Engineer: The target is a core-binding (CB) domain-containing protein from Pseudomonadota: MTKQRLLDQVRDRIRTLHYSIRTEQAYVGWIKRFILYNNKKHPKDMGKLEIEAFLTHLAVKRNVSAGTQNQALNSILFLYRQVLNKGGRGVRSP

The starting binder is a nanobody: QVQLVETGGGLVQPGGSLRLSCTASGFTSDILMLTWYRQAPGKQRELVAVIGIVGNNTNYTDSVRGRFTISRDNTKNMVYLQMNSLKPEDTAVYYCNVLLSGSWGQGTQVTVSS

Here is the predicted structure of the unmutated complex.
């Protein structure tokens, strides 16, 4: 499964849940950054350590606020809980 | 609900050291980063240091790198901030926080003055 096909699944799920376009753009953006930070590794092959490393990077290198870190984490949790787990593929959330 | 209690602040001379402690309880998140922030009078809260719960990876804002050390006790849900070579610019109320927490503790005052 390519990263682009995964991001389309994220968009489709967000639209099914009737979230705003602003939320869609934020979530897709954060998920893409998370994947790119981890050398384009597929999220099904990542876990809590990769999420922790990404959030630490945001806090220190990008000096993002606590609220922005929460937005990033919520986007990543959405990916695992609503897209990967909802798809019935047996992917366990971190 | 998350409860955060910061201790260990005080008055210290420039070049001195302090060790701050944070007890965090009541959290239910599967993924936790423990973070120290500080807020000087009239300024916004700023990041100081972070520690990851799973990997115990640490990182610091540039202004404290090499002087401050964040650590945790895995058995006690305690987070520490060892502050060495303190400067007047480090004067602030220090807060710990847990990611996804909407709550802040009372903080602990650190004052670095001659």
């Amino acid at each position: 499964m390519t990263k682009q096909r995964l991001l389309d699944q994220v968009r489709d799920r967000i639209r099914t849940l009737h979230y705003s376009i602003r939320t869609e753009q934020a979530y897709v953006g954060w998920i893409k950054r998370f994947i790119l930070y981890n050398n384009k590794k597929h999220p099904k092959d990542m876990g809590k350590l990769e999420i922790e490393a990404f959030l630490t990077h945001l806090a220190v290198k990008r000096n993002v606020s606590a609220g922005t870190q929460n937005q990033a984490l919520n986007s990543i949790l959405f990916l695992y809980r609503q897209v990967l787990n909802k798809g019935g593929r047996g992917v366990r959330s971190p | 609900q998350v409860q955060l209690v910061e201790t260990g602040g005080g008055l210290v001379q420039p070049g001195g050291s302090l060790r701050l402690s944070c007890t965090a309880s009541g959290f239910t998140s599967d993924i936790l980063m423990l973070t120290w922030y500080r807020q000087a009078p009239g300024k916004q809260r700023e990041l100081v240091a972070v520690i990851g719960i799973v990997g115990n990876n640490t990182n610091y804002t540039d202004s404290v790198r090499g002087r401050f050390t964040i650590s945790r006790d895995n058995t006690k849900n305690m987070v520490y901030l060892q502050m060495n070579s303190l400067k007047p610019e480090d004067t602030a109320v220090y807060y710990c926080n847990v990611l996804l927490s909407g709550s802040w503790g009372q903080g602990t005052q650190v004052t670095v003055s001659s």

With each chain numbered sequentially, not by an antibody scheme, where do they meet?

Analyst: On a mostly helical surface. The binder's CDR1 lies against target K48, I51, L55 and T56. CDR2 hydrogen-bonds to target E52, and CDR3 meets target Q69, N70 and L73. Every structure and binding effect here is computed, not measured. Each variant builds on the baseline, the best design so far.

Engineer: How does I31->Y in CDR1 compare with the start?

Analyst: It probably matches it. Isoleucine rests against target K48 and I51, while tyrosine finds no lasting contact, so that packing seems dispensable. I31 stays.

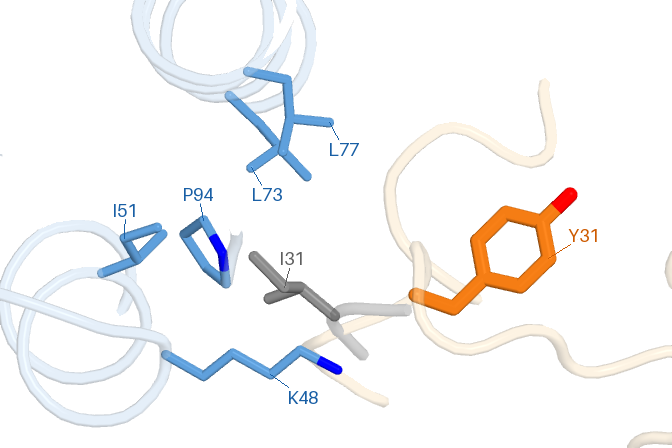
I31->Y with target K48 and I51; the old side chain is gray, the new one orange and target residues blue. Dashes in these pictures mark polar contacts in a single prediction; the text counts only contacts that most of the models share.

Engineer: Would I53->V + V54->P in CDR2 be a step backward?

Analyst: Yes, predicted binding worsens. In the baseline, both backbones hydrogen-bond to target E52, and V54 also nestles against target K48 and L49. The variant cannot be placed reliably. Proline lacks a backbone NH, a plausible cause, but the substitutions are not separated.

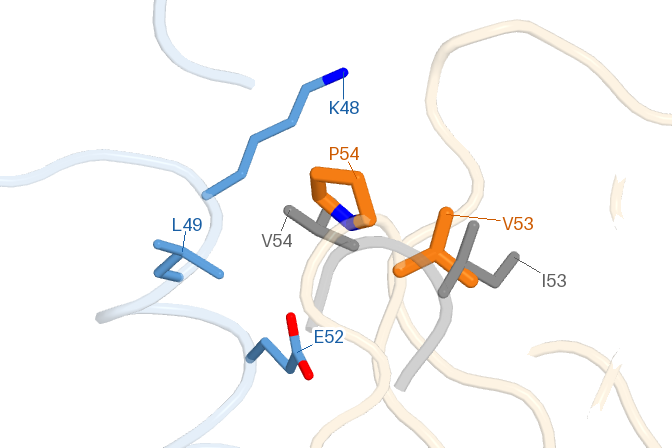
I53->V + V54->P with target K48, L49 and E52.

Engineer: Consider L99->V in CDR3. Does it raise, lower or preserve binding?

Analyst: It is predicted to raise it, and becomes the baseline. Valine keeps target N70 and L73 but gives up Q69. CDR1 adjusts too: binder L32 reaches target K48, I31 lets go, and M33 leaves target T56. Perhaps a shorter side chain seats the binder better.

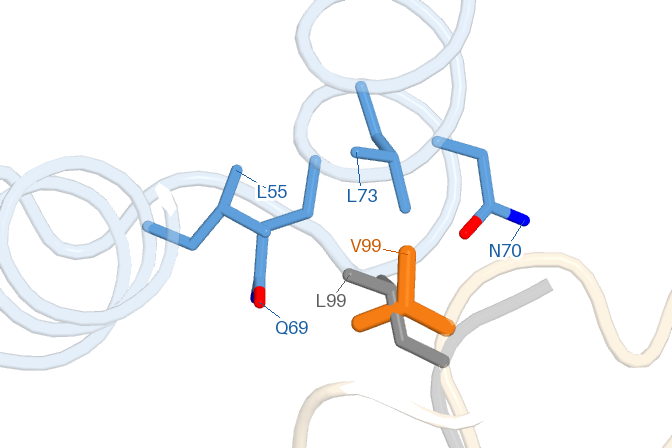
L99->V with target Q69, N70 and L73.

Engineer: Does G55->F in CDR2 improve binding, or is it a liability?

Analyst: It's a predicted liability. Glycine's backbone hydrogen-bonds to target E52, whereas phenylalanine leaves the binding position uncertain. The ring may be too bulky here.

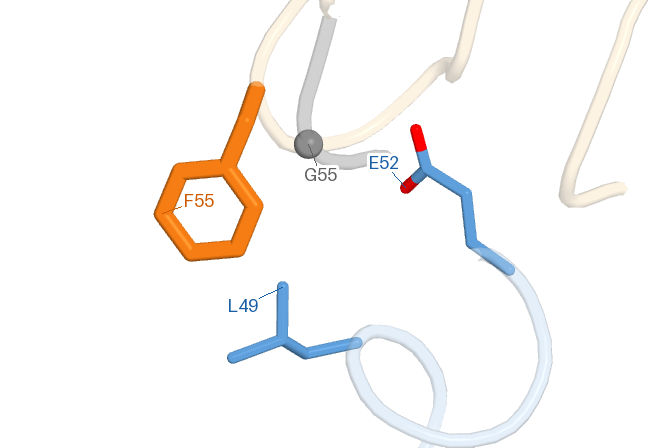
G55->F with target L49 and E52.

Engineer: Does I53->P do anything to binding at all?

Analyst: Yes, it weakens predicted binding sharply, with no dependable placement. I53 only grazes target E52 in this baseline, so lost packing explains little. Proline may distort the loop that holds that glutamate.

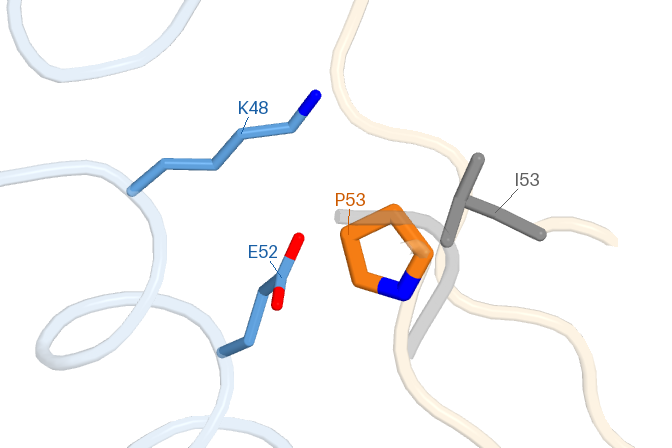
I53->P with target K48 and E52.

Engineer: How does T58->P in CDR2 compare with the baseline?

Analyst: It probably outperforms it, and is carried forward. Neither residue holds onto the target. Elsewhere, binder M33 gains target E52 and V99 loses target N70. Proline might stiffen the end of CDR2, but the contacts don't establish why it helps.

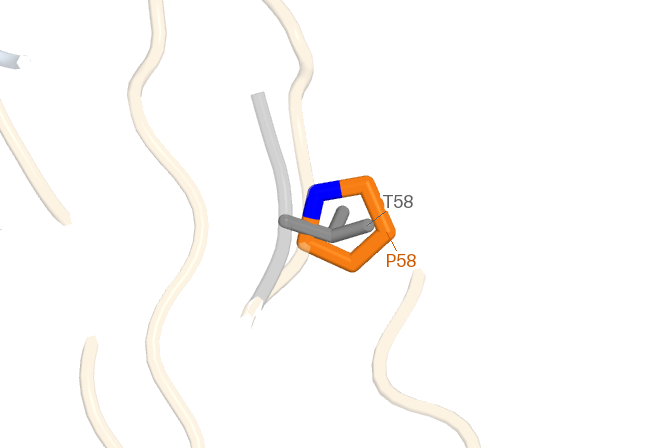
T58->P, with no target residue near enough to draw.

Engineer: Would N59->Y + L100->P set the binder back?

Analyst: Yes, modelled binding worsens. Tyrosine keeps target V60 but loses T56. Proline keeps target L73 but loses its packing and backbone hydrogen bond with N70, which binder S101 now bonds instead. Binder Y37 leaves target A66, and binder R65 moves away from the like-charged target K61. Either substitution could be responsible.

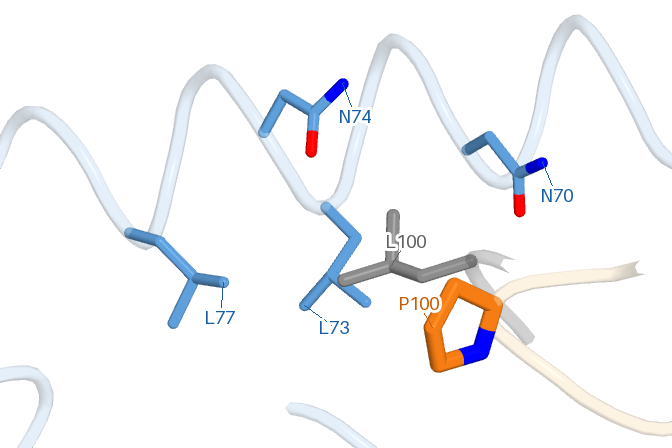
L100->P with target N70 and L73.

Engineer: Consider V99->F. Which way does binding go?

Analyst: Down, in the prediction. Phenylalanine trades valine's contact with target L73 for L55 and Q69, and binder L100 loses its backbone hydrogen bond to target N70. The ring plausibly pushes CDR3 out of position.

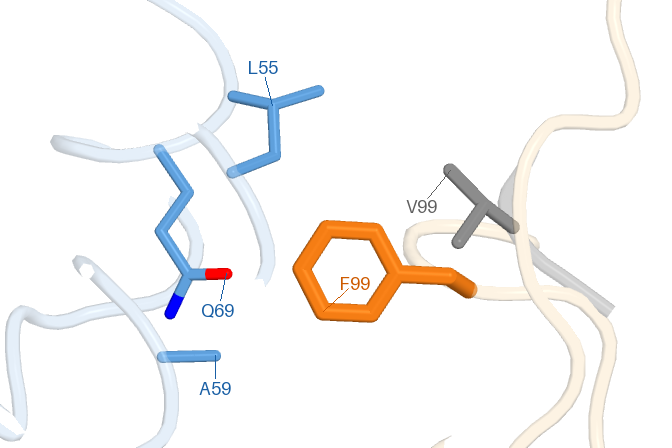
V99->F with target L55, A59 and Q69, the old binder laid onto the new pose.

Engineer: Is M33->I in CDR1 an improvement or a liability?

Analyst: Neither; it's predicted to be neutral. Isoleucine keeps target E52 and L55 and drops T56. Either hydrophobic side chain appears adequate, and M33 stays.

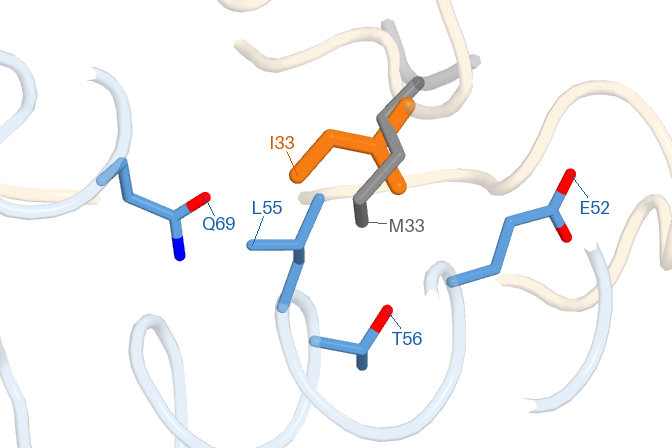
M33->I with target E52, L55 and T56.

Engineer: Does G55->S have any effect?

Analyst: Yes, it strengthens predicted binding and joins the baseline. Serine keeps the backbone hydrogen bond to target E52 and adds a bond from its side chain. A small hydroxyl donor suits a carboxylate, apparently outweighing the packing lost between binder V54 and target E52, and between binder N59 and target V60.

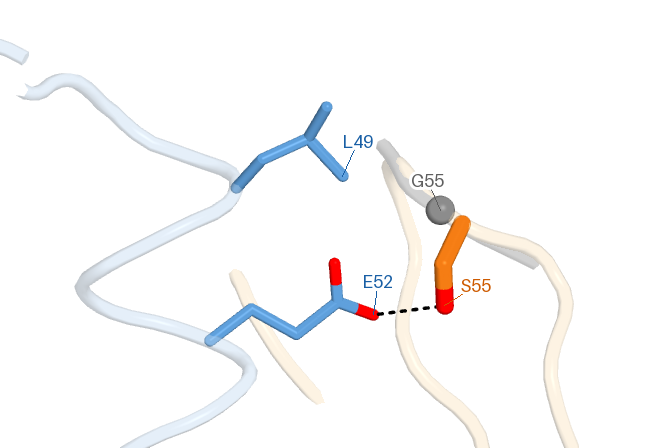
G55->S with target L49 and E52.

Engineer: How does G102->N in CDR3 measure up?

Analyst: It probably matches the baseline, so glycine stays. Glycine makes no persistent contact, and asparagine merely brushes target N70, seemingly too lightly to matter. Binder L32 exchanges target L73 for E52.

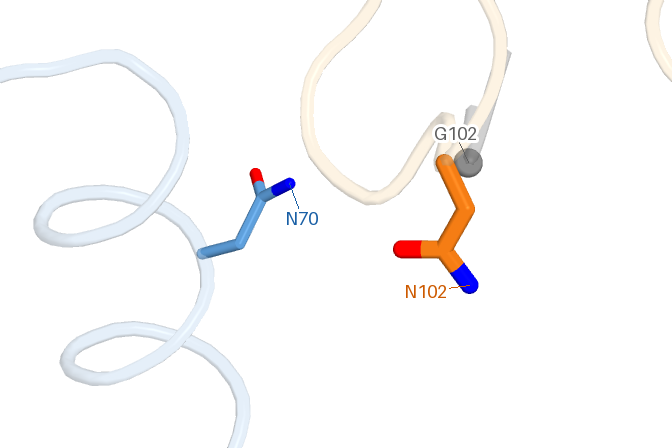
G102->N with target N70.

Engineer: Would V50->E + S55->T in CDR2 be a step backward?

Analyst: Yes, a large one by prediction, with no trustworthy binding position. V50 lightly touches target T56 and V60, and S55 bonds to target E52. Glutamate may put a charge in a poorly hydrated spot, or threonine's methyl may crowd the loop. The pair can't tell us which.

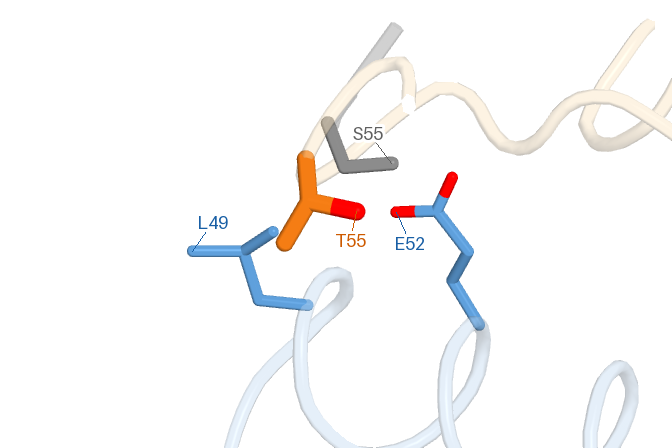
S55->T with target L49 and E52, the variant laid onto the earlier design's pose.

Engineer: Consider N56->G in CDR2. Is binding raised, lowered or preserved?

Analyst: Preserved, according to the prediction. Neither residue engages the target, which may explain the indifference. N56 stays.

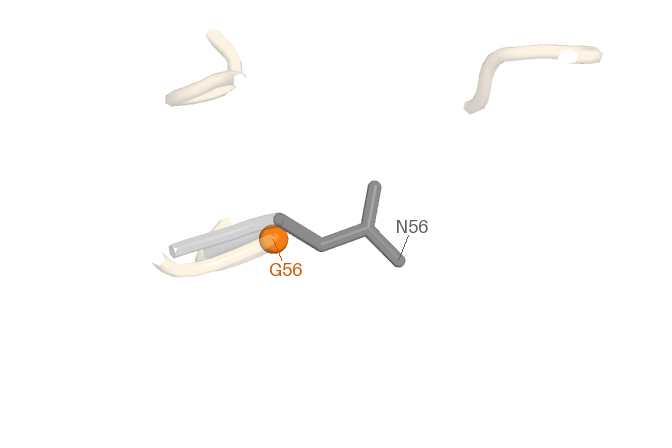
N56->G, with no target residue within drawing range.

Engineer: Does L100->G + G102->N help or hurt?

Analyst: It improves predicted binding and becomes the baseline. Glycine sheds leucine's packing against target N70 and L73 but keeps the backbone hydrogen bond to N70. Binder N102 and the S101 backbone now bond to N70 too. Binder L32 and V99 leave target L73, and V99 gains Q69. Since G102->N alone is neutral, glycine may let the loop settle around N70, though L100->G is not tested alone.

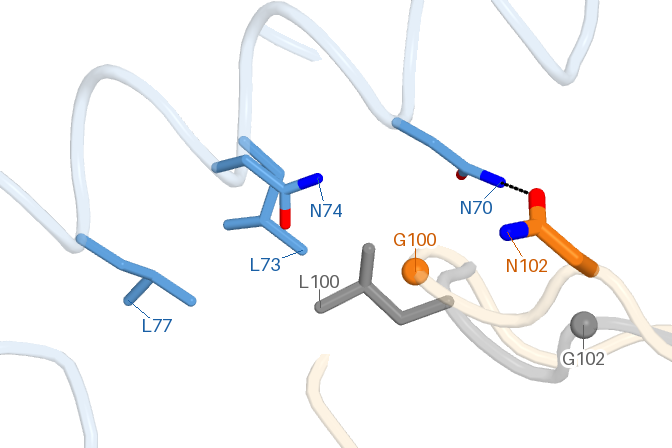
L100->G + G102->N with target N70 and L73.

Engineer: Does G52->I in CDR2 change anything?

Analyst: Yes, it greatly weakens predicted binding. The binder's glycine just skims target E52, and with isoleucine no convincing arrangement emerges. There is probably little room for a side chain.

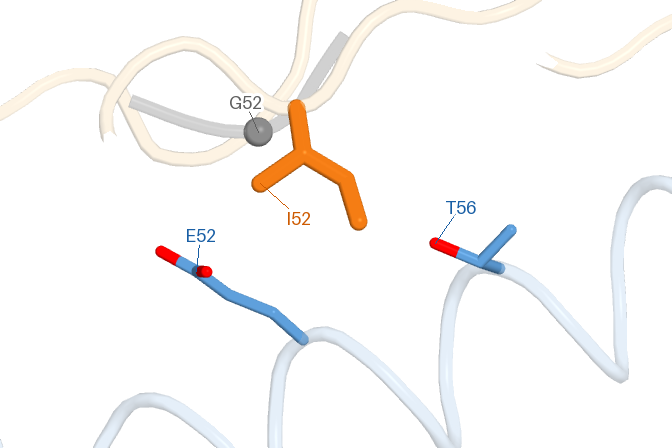
G52->I with target E52 and T56.

Engineer: How does D30->S in CDR1 compare with the baseline?

Analyst: It probably matches it. Aspartate forms a salt bridge with target K48, and serine makes no stable contact. The bridge seems to add little, as is common when water competes for the charges. D30 stays.

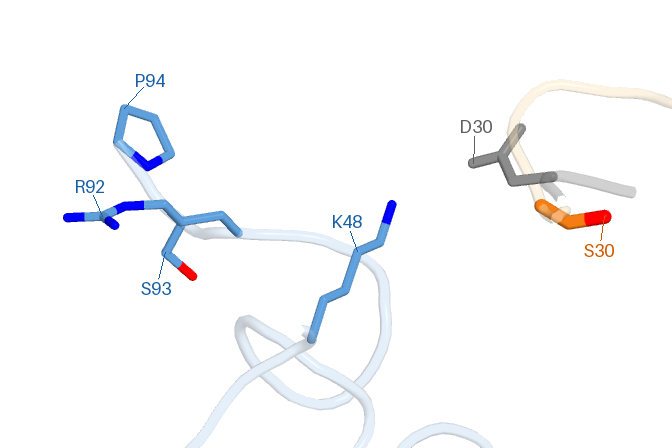
D30->S with target K48 and R92.

Engineer: Would V99->L be a step backward?

Analyst: Yes, predicted binding worsens. Leucine keeps target Q69 and adds L73, but binder N102 loses its hydrogen bond to target N70. As with phenylalanine, extra bulk seems to disturb the neighbouring polar contacts.

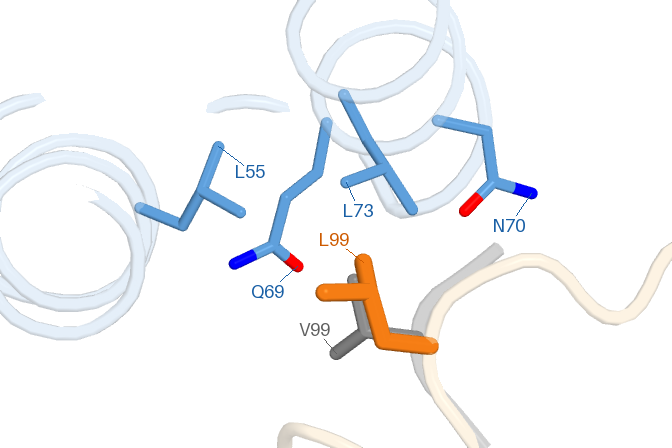
V99->L with target Q69, N70 and L73.

Engineer: Consider D30->K + G52->F. Does it raise, lower or preserve binding?

Analyst: It lowers predicted binding steeply. Lysine forfeits the salt bridge to target K48, while phenylalanine presses against target E52 and L55, and the binder shifts. Binder I53 loses its backbone bond to target E52, and M33 loses target E52 and T56, although binder N59 and V99 gain target V60 and L73, respectively. The single substitutions at these positions point toward crowding at binder position 52, but lysine's positive charge could contribute.

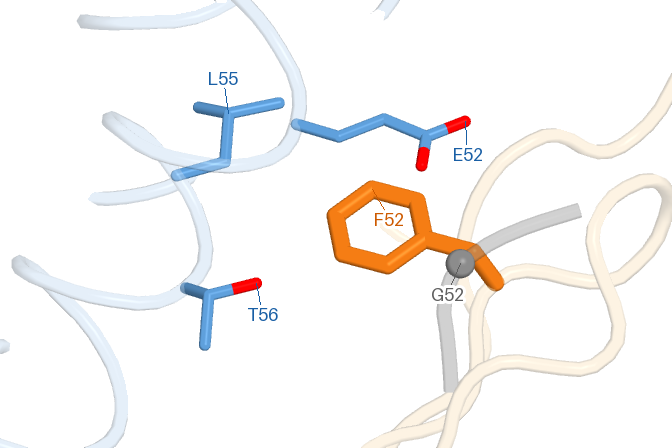
G52->F with target E52, L55 and T56.

Engineer: Is S55->I an improvement or a liability?

Analyst: A liability in the prediction. Isoleucine keeps the backbone bond to target E52 and leans against it and L49, but has no hydroxyl to offer. Binder N102 also loses its bond to target N70. The added packing apparently doesn't compensate.

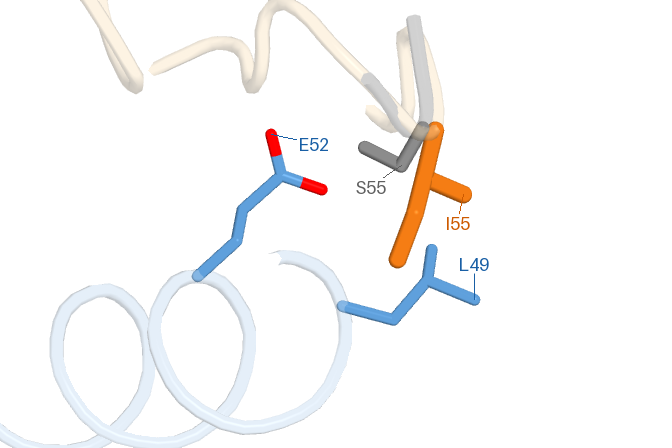
S55->I with target L49 and E52.

Engineer: Which design comes out best overall?

Analyst: The one with G55->S + T58->P + L99->V + L100->G + G102->N. It is predicted to bind far better than the start, with a confidently modelled interface: QVQLVETGGGLVQPGGSLRLSCTASGFTSDILMLTWYRQAPGKQRELVAVIGIVSNNPNYTDSVRGRFTISRDNTKNMVYLQMNSLKPEDTAVYYCNVVGSNSWGQGTQVTVSS

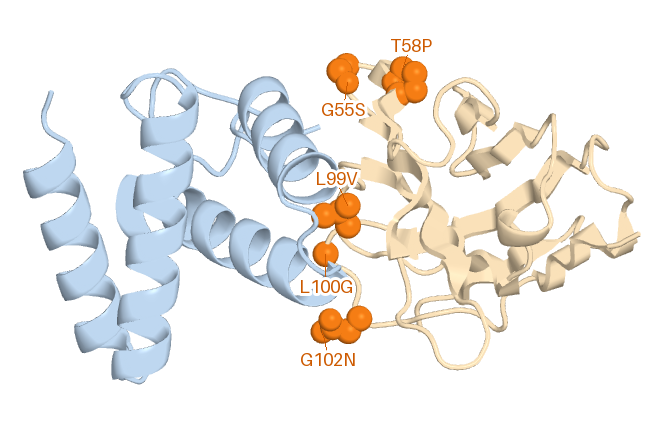
The whole final complex, target pale blue and binder pale orange, with side chains that differ from the start as orange spheres.

Engineer: So what does this target want from a binder?

Analyst: The predictions favor close-fitting loops that hydrogen-bond to target E52 and N70. E52 is held by the backbone of binder I53, V54 and S55, plus the serine hydroxyl. N70 is held by the backbone of binder G100 and S101, plus the amide of N102. Compact valine suits binder position 99, and proline is favored at 58 despite making no contact.

Hydrophobic side chains surround those bonds, though most are not tested individually. Binder L32 meets target K48 and I51, M33 covers target L55 and T56, and V54 meets target L49. From the framework, L47 meets target A59 and V60, while Y37 and W104 meet target A66. Binder positions 30, 31, 33 and 56 tolerate the single substitutions tried.

The predictions argue against replacing the binder's glycine at 52 with anything bulky, and against proline at 53, large hydrophobic residues at 55 and anything bigger than valine at 99. They disfavor extra packing that comes at the cost of hydrogen bonds to target E52 or N70.